The target is a bacterial RsbT co-antagonist protein RsbRD N-terminal domain-containing protein.

Target sequence: MSSEERYGSLFRRAFEVLHGGQTEEEPVYRQAGETLEEFLARSRREALVPVLQALEGATPPQGLEEVHRLLLQAIRHAIEADAALVSQVRAYGCGDFQASMAHSQRVAELVAEGARLDRRLILALEERERQAPGTLASLGLAGLLPDRPGGHDSEEEE

Starting minibinder sequence: MSEAKRELLAEMKEKIERFSKALEELKEAVEEAGGSPMHQAYVDNVQTVLNKYKARYERLKAEA

This is the structural model for those sequences.
Amino acid sequence: MSSEERYGSLFRRAFEVLHGGQTEEEPVYRQAGETLEEFLARSRREALVPVLQALEGATPPQGLEEVHRLLLQAIRHAIEADAALVSQVRAYGCGDFQASMAHSQRVAELVAEGARLDRRLILALEERERQAPGTLASLGLAGLLPDRPGGHDSEEEE
Amino acid sequence: MSEAKRELLAEMKEKIERFSKALEELKEAVEEAGGSPMHQAYVDNVQTVLNKYKARYERLKAEA
Repeated sequence: MSSEERYGSLFRRAFEVLHGGQTEEEPVYRQAGETLEEFLARSRREALVPVLQALEGATPPQGLEEVHRLLLQAIRHAIEADAALVSQVRAYGCGDFQASMAHSQRVAELVAEGARLDRRLILALEERERQAPGTLASLGLAGLLPDRPGGHDSEEEE
Repeated sequence: MSEAKRELLAEMKEKIERFSKALEELKEAVEEAGGSPMHQAYVDNVQTVLNKYKARYERLKAEA
């Protein structure tokens, strides 16, 4: 497997985990007593940590440096948001409602910024694909990107 | 109602107002990004926490 194919595989895995897809490499199971919200946050965080470590050690192919940097930022932000949600759930379970509220406000802020980073990443990928057709295919993302973020109708495309 | 309780209720009300604004900004950001399943799950959780906190505020306000 070439270094470019290896990078593309890693990128695709990170992209899928970040947006709620699961990889089957290391399945995560809900623990006894764990709330669904706690499980979702812990499972994504556990999947993202090894992917982040691998991406931090990878050299992006030429021309993908910006896309690589944005992906790293999005992953780091998602890990922090997932940790904040776990903190919120624990504070609520302990009856510390003031702390639970503070953590939940932090979750709202982190997830909002994470959503903006995700949009920037998708736009950067689209721009790179325009400049170098075949980029999405090299990352294993051909046909896998959602329509443009923000629900742009592109009504004049017809 | 004690002065300490009155100060707590005022603090809670201020937090509810700021949190409500943060939640609306979160909803806007998620919608602009396309609303992934993970985004929507977190929006729902934040909304639930705010609703529970509002309910606690109202219960404390109503206690003699």

Every structure and binding outcome described here comes from computation, not from experimental measurement.

Would the binder mutation A33G hurt how it sticks to the target? Yes, it's predicted to hurt. A33, on the binder's first helix, rests against the target's A115, and with glycine there the binder has no reliable placement. Glycine removes the methyl group and makes a helix more flexible, and either effect could be responsible. The starting design remains the baseline, the best so far.

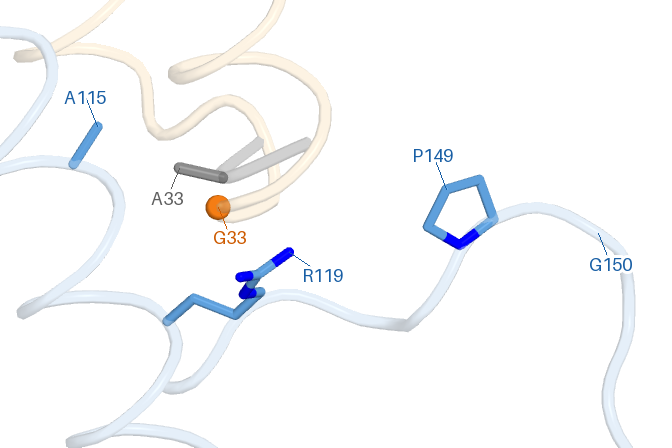
A33G is shown with the old side chain in gray, the new residue in orange, and target residues including A115 and R119 in blue. Throughout, dashed lines are the polar contacts of just the one model drawn; the discussion ignores those that don't recur across predictions.

Can you tell whether Y53L affects binding? It seems to: predicted binding weakens. On the binder's second helix, Y53 lies against target residues F97 and M101 and hydrogen-bonds to Q98. The leucine design cannot be positioned with confidence. Leucine is hydrophobic but has neither ring nor hydroxyl, so this spot probably needs more than a greasy side chain.

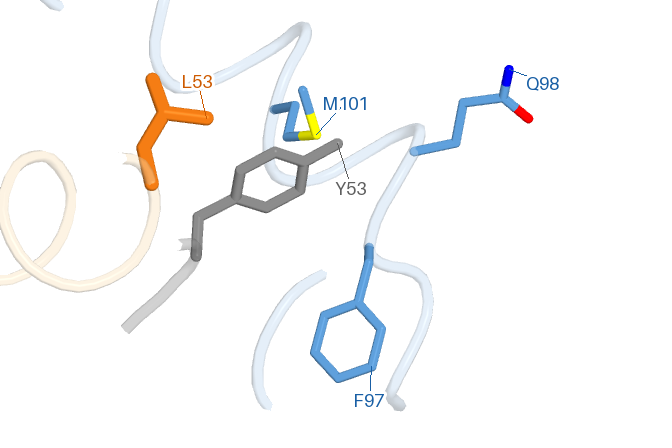
Y53L is shown beside the target's F97, Q98 and M101.

How would you describe the impact of F19Y on binding? Negative, by prediction. The binder's F19, on the first helix, nestles against the target's M101, S104 and Q105, whereas the tyrosine design finds no convincing fit. The added hydroxyl may crowd the site or be buried without a polar partner.

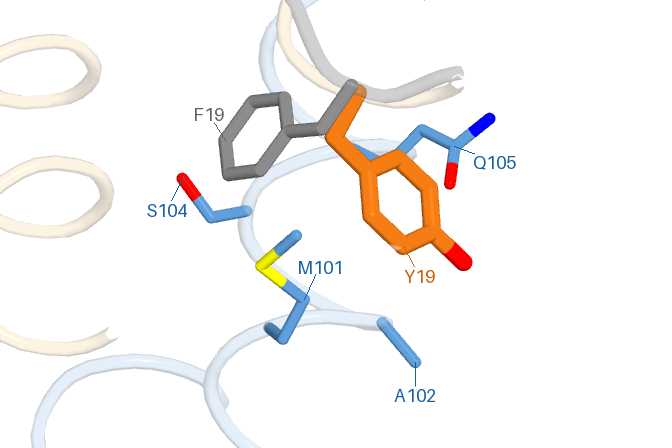
F19Y is laid onto the earlier design's pose, near target residues M101, S104 and Q105.

Is binding preserved, improved or reduced following F19T with V46S? It is expected to be reduced. Threonine replaces the same phenyl ring, while serine replaces a second-helix valine that touches the target's A108. No dependable complex emerges. Making both positions smaller and more polar plausibly costs hydrophobic contact, though the effects cannot be separated.

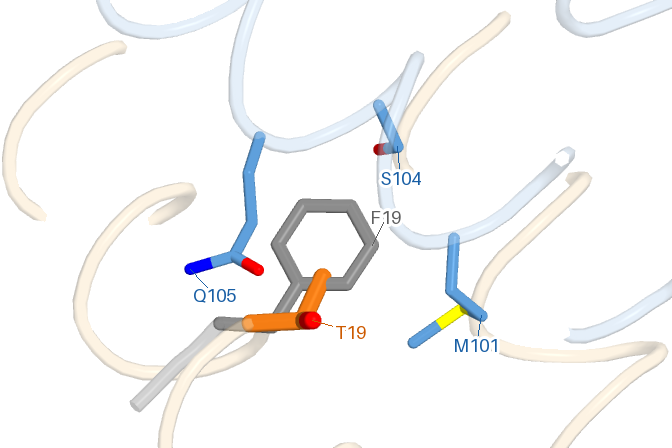
F19T is shown with target residues M101, S104 and Q105.

Tighter or looser binding after I16S? Looser, as modelled. The binder's I16 only grazes the target's M101, yet serine leaves the binding arrangement uncertain. Target contacts don't explain this; perhaps isoleucine helps hold the binder's own helices together.

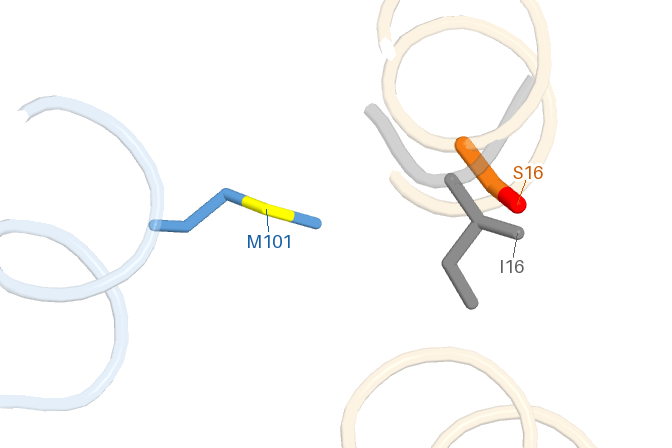
I16S is shown near the target's M101.

Would you label V49N a gain, a loss or neutral for binding? A large predicted gain. On the binder's second helix, V49 presses against the target's Q88 and S104, polar residues to which its side chain cannot hydrogen-bond. Asparagine is similar in size and bonds to both, which likely explains the gain. Nearby, the binder's Y53 trades its hydrogen bond with the target's Q98 for packing and hydrogen bonding with S100. This design becomes the baseline.

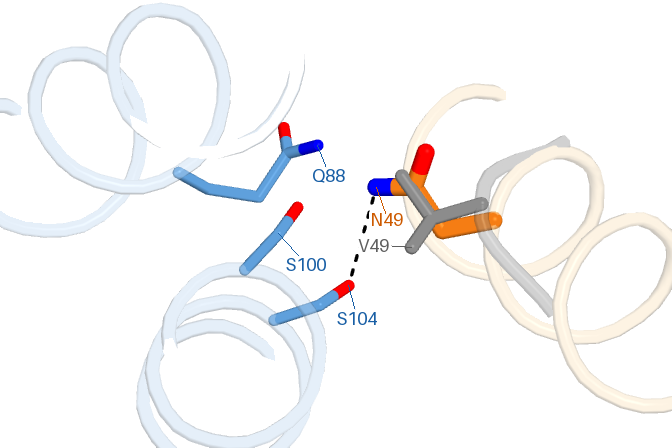
V49N is shown with target residues Q88, S100 and S104.

Would F19K together with K52F hurt binding? Yes, it's predicted to hurt badly. In the baseline, the binder's F19 meets the target's S104 and Q105, and its K52 leans on the target's Y92. The new design has no trustworthy docked position. Burying a charge at binder position 19 is a plausible cause, but K52F may contribute.

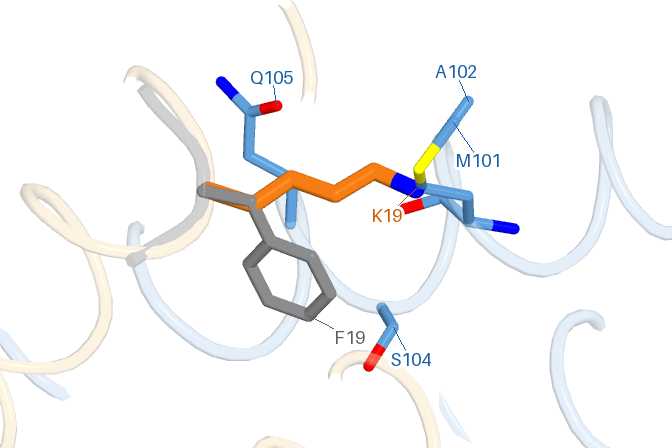
F19K is overlaid on the earlier design's pose, beside target residues M101, S104 and Q105.

Does pairing M38D with R56L affect binding? It seems to: computed binding weakens. At opposite ends of the binder's second helix, M38 touches the target's H19 and R44, and R56 touches its F97. After mutation the binder sits differently, with D38 against the target's A115 and L56 against its Y29. Because the whole arrangement shifts, neither mutation can be singled out.

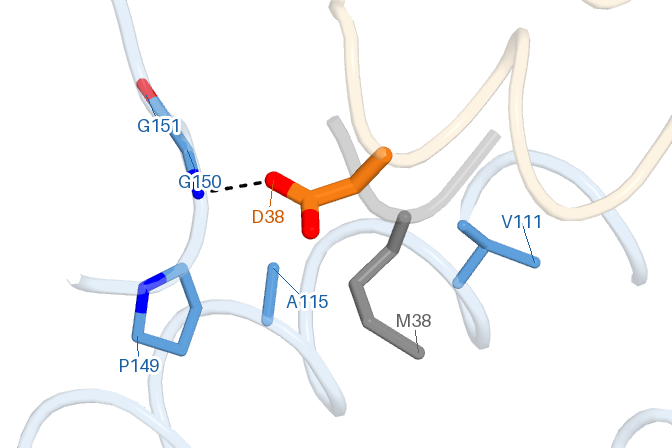
M38D is shown with the old binder laid onto the new pose, near target residues including V111 and A115.

What impact would you expect from Y42F? A negative one, the prediction says. On the binder's second helix, Y42 lies against the target's L85, V107 and V111 and hydrogen-bonds to D82. Phenylalanine keeps the hydrophobic contacts but loses D82. Only the hydroxyl is removed, so its bond to that carboxylate appears to matter.

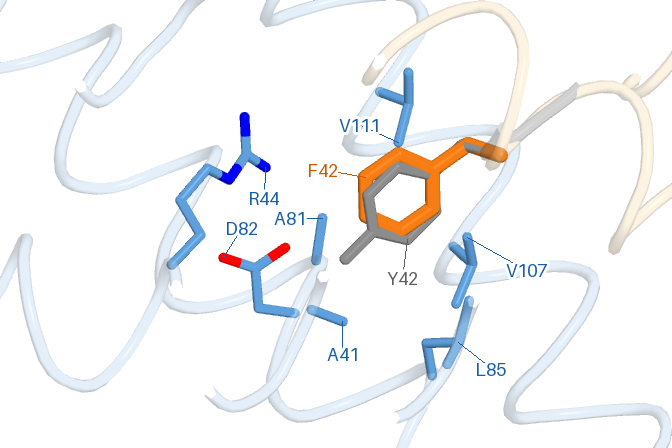
Y42F is shown among target residues including D82, L85, V107 and V111.

Does K15F preserve, improve or reduce binding? It sharply reduces predicted binding. At this first-helix position, lysine and phenylalanine both touch the target's M101. Elsewhere, the binder's L26 loses the target's A108, and its Y53 gains contact with the target's S104 while losing packing on S100 and a bond to the M101 backbone. The rigid ring may disturb how both helices settle.

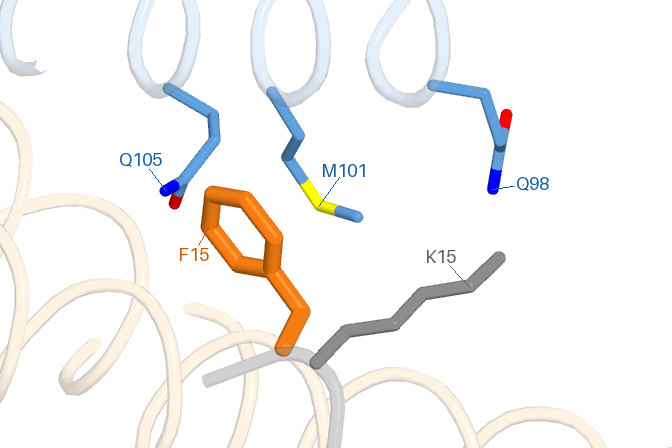
K15F is shown with target residues Q98, M101 and Q105.

Is binding tighter or looser with Y42A? It is modelled as looser. Of the tyrosine's target partners, alanine keeps only V111, giving up D82, L85 and V107. The binder's S36 and N45 also lose touch with the target's H19 and L85, respectively. Like phenylalanine, alanine cannot supply the hydroxyl, and it probably leaves a gap as well.

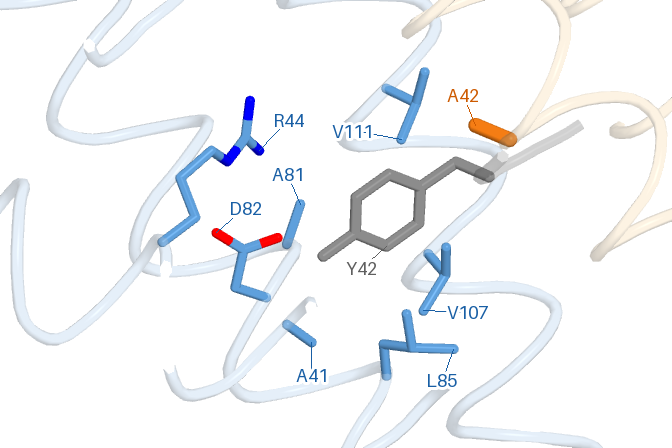
Y42A is shown among target residues including D82, L85, V107 and V111.

Gain, loss or neutral for V46Q with Y53E? A large predicted loss. Binder position 46 exchanges packing on the target's A108 for a hydrogen bond to Q88. The binder's Y53 packs against and hydrogen-bonds to the target's S100 and M101, whereas glutamate merely brushes Y92. The new bond apparently cannot repay what is lost, although each mutation's share is unknown.

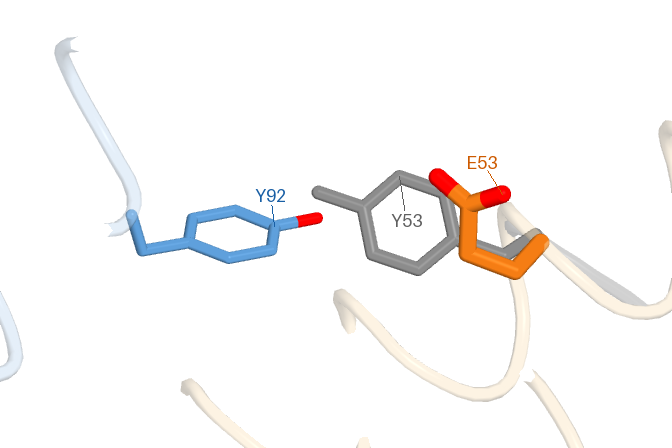
Y53E is shown near the target's Y92, with the old binder laid onto the new pose.

Would A29W plus Y53I hurt the binder's grip? Yes, it's predicted to hurt a great deal. The binder's small A29 sits against the target's A112, where tryptophan may not fit, and isoleucine cannot reproduce the tyrosine's hydrogen bonds to the target's S100 and M101. No credible bound arrangement is found, and either mutation could be the reason.

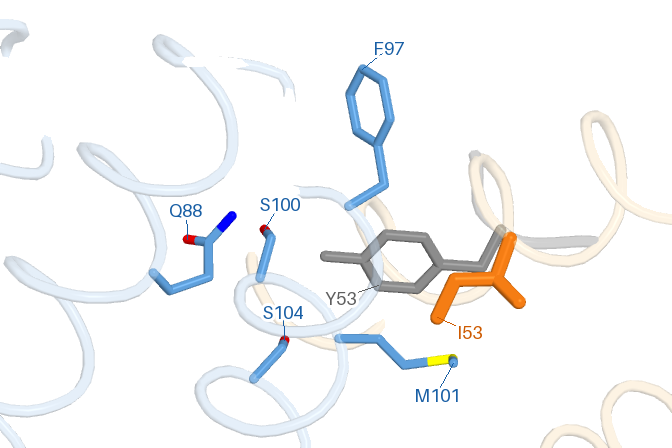
Y53I is laid onto the earlier design's pose, near target residues including S100, M101 and S104.

Can you tell whether F19L with R56E affects binding? It seems to: predicted binding improves. Leucine keeps the phenylalanine's contact with the target's S104, and a backbone hydrogen bond replaces the packing on Q105. Glutamate rests on the target's F97, as arginine does. The binder's Y53 gains packing on the target's S104 and loses its bond to the M101 backbone. A more compact hydrophobic residue may suit position 19, but neither mutation is tested alone. Both join V49N in the baseline.

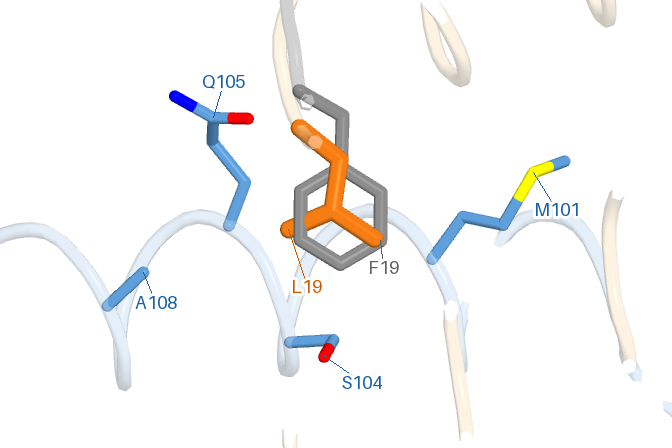
F19L is shown with target residues M101, S104, Q105 and A108.

How would you describe the impact of R18Q with L19W? Strongly negative, as computed. Binder position 18 only skims the target's Q105 before and after. Tryptophan touches the target's M101 and S104, but the backbone bond to Q105 disappears, and the binder's Y53 loses its packing on the target's Y92 and its bonds to S100. Excess bulk at position 19 is the likelier cause, though R18Q cannot be excluded.

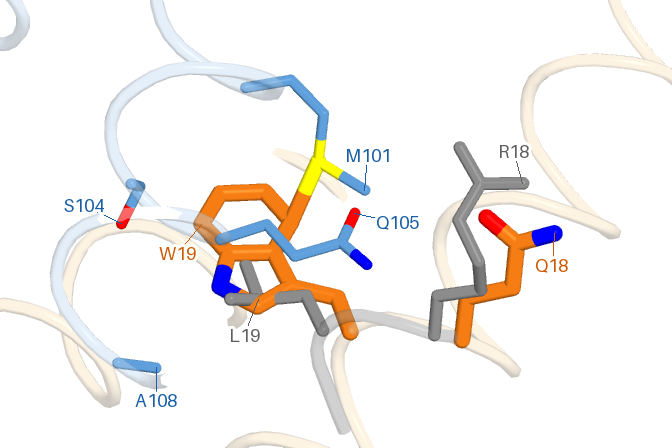
L19W and R18Q are shown with target residues M101, S104, Q105 and A108.

Is binding preserved, improved or reduced following A41F? Improved, by prediction. On the binder's second helix, A41 makes no consistent contact, while phenylalanine reaches the target's E37, L40 and L85. The ring probably helps by covering hydrophobic surface beyond alanine's reach. The binder's S36 also gains a hydrogen bond to the target's H19, though its Y42 loses packing against the target's D82. A41F is carried into the baseline.

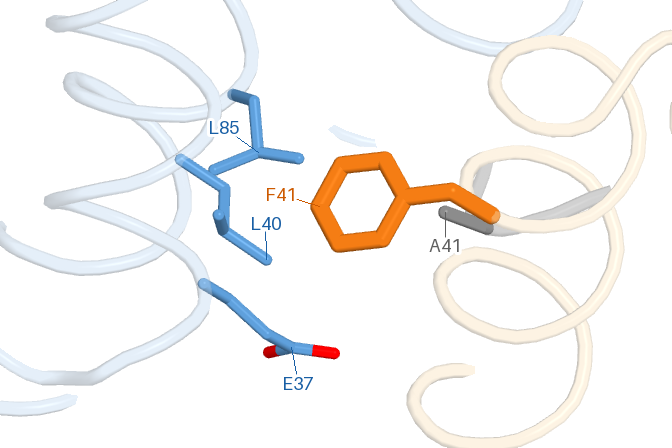
A41F is shown with target residues E37, L40 and L85.

Tighter or looser after K52I? Neither, really: predicted binding is about the same. Both side chains lean on the target's Y92, although the binder's Y53 loses its own contact with that ring. Lysine's hydrocarbon stem may matter more here than its charge. The baseline keeps K52.

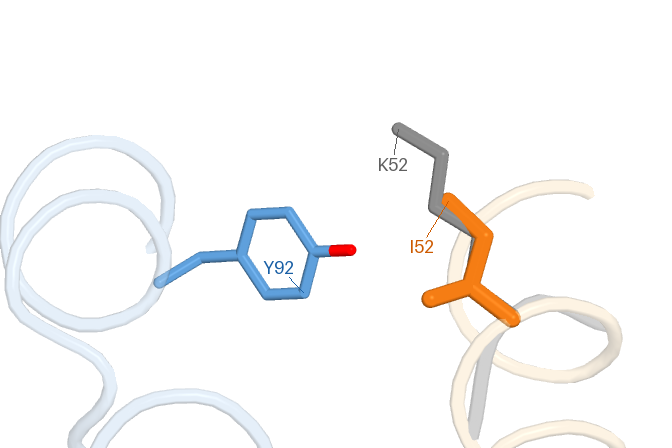
K52I is shown beside the target's Y92.

Would you call H39Y with E56I a gain, a loss or neutral? Neutral, as modelled. Tyrosine retains the histidine's contact with the target's A115 and hydrogen bond to D118, adding packing on V111 and D118. Isoleucine keeps the target's F97 and adds Y92. Meanwhile, the binder's Y42 gains the target's R44 but loses V107, and its S36 loses the bond to the target's H19. These changes may cancel out, and the baseline stays.

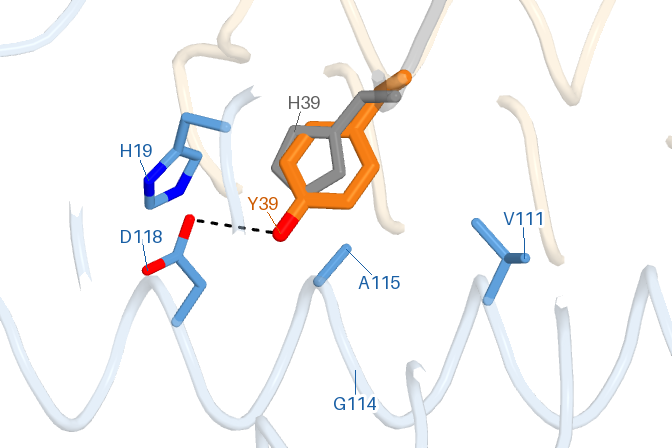
H39Y is shown with target residues including V111, A115 and D118.

The best design overall carries F19L, A41F, V49N and R56E. It has a confidently modelled interface and is predicted to bind far better than the start.

Final sequence: MSEAKRELLAEMKEKIERLSKALEELKEAVEEAGGSPMHQFYVDNVQTNLNKYKAEYERLKAEA

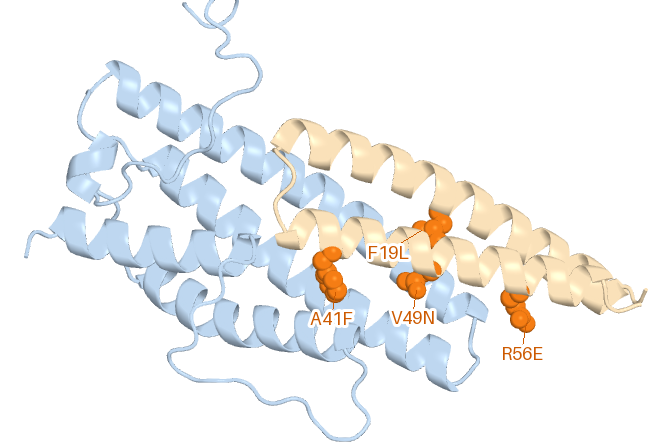
The whole final complex is shown with the target in pale blue, the binder in pale orange, and side chains that differ from the start as orange spheres.

The predictions favor a binder whose second helix combines packing with well-placed polar groups. Asparagine at position 49, the largest improvement, pairs with the target's Q88 and S104. Tyrosine suits position 42, where it bonds to the target's D82 beside L85, V107 and V111, and position 53, where it engages the target's S100 and M101. Phenylalanine at 41 extends the interface over the target's L40 and L85. Binder positions 39, 52 and 56 appear more tolerant, at least of substitutions that keep their contacts.

On the binder's first helix, the predictions favor keeping K15, I16 and A33, with a moderately sized hydrophobic residue at 19. They argue against stripping the hydroxyl from the binder's Y42 or replacing its Y53. Polar or oversized residues at 19, polar residues at 46 and bulk at 29 also look best avoided, although most of that evidence comes from paired mutations.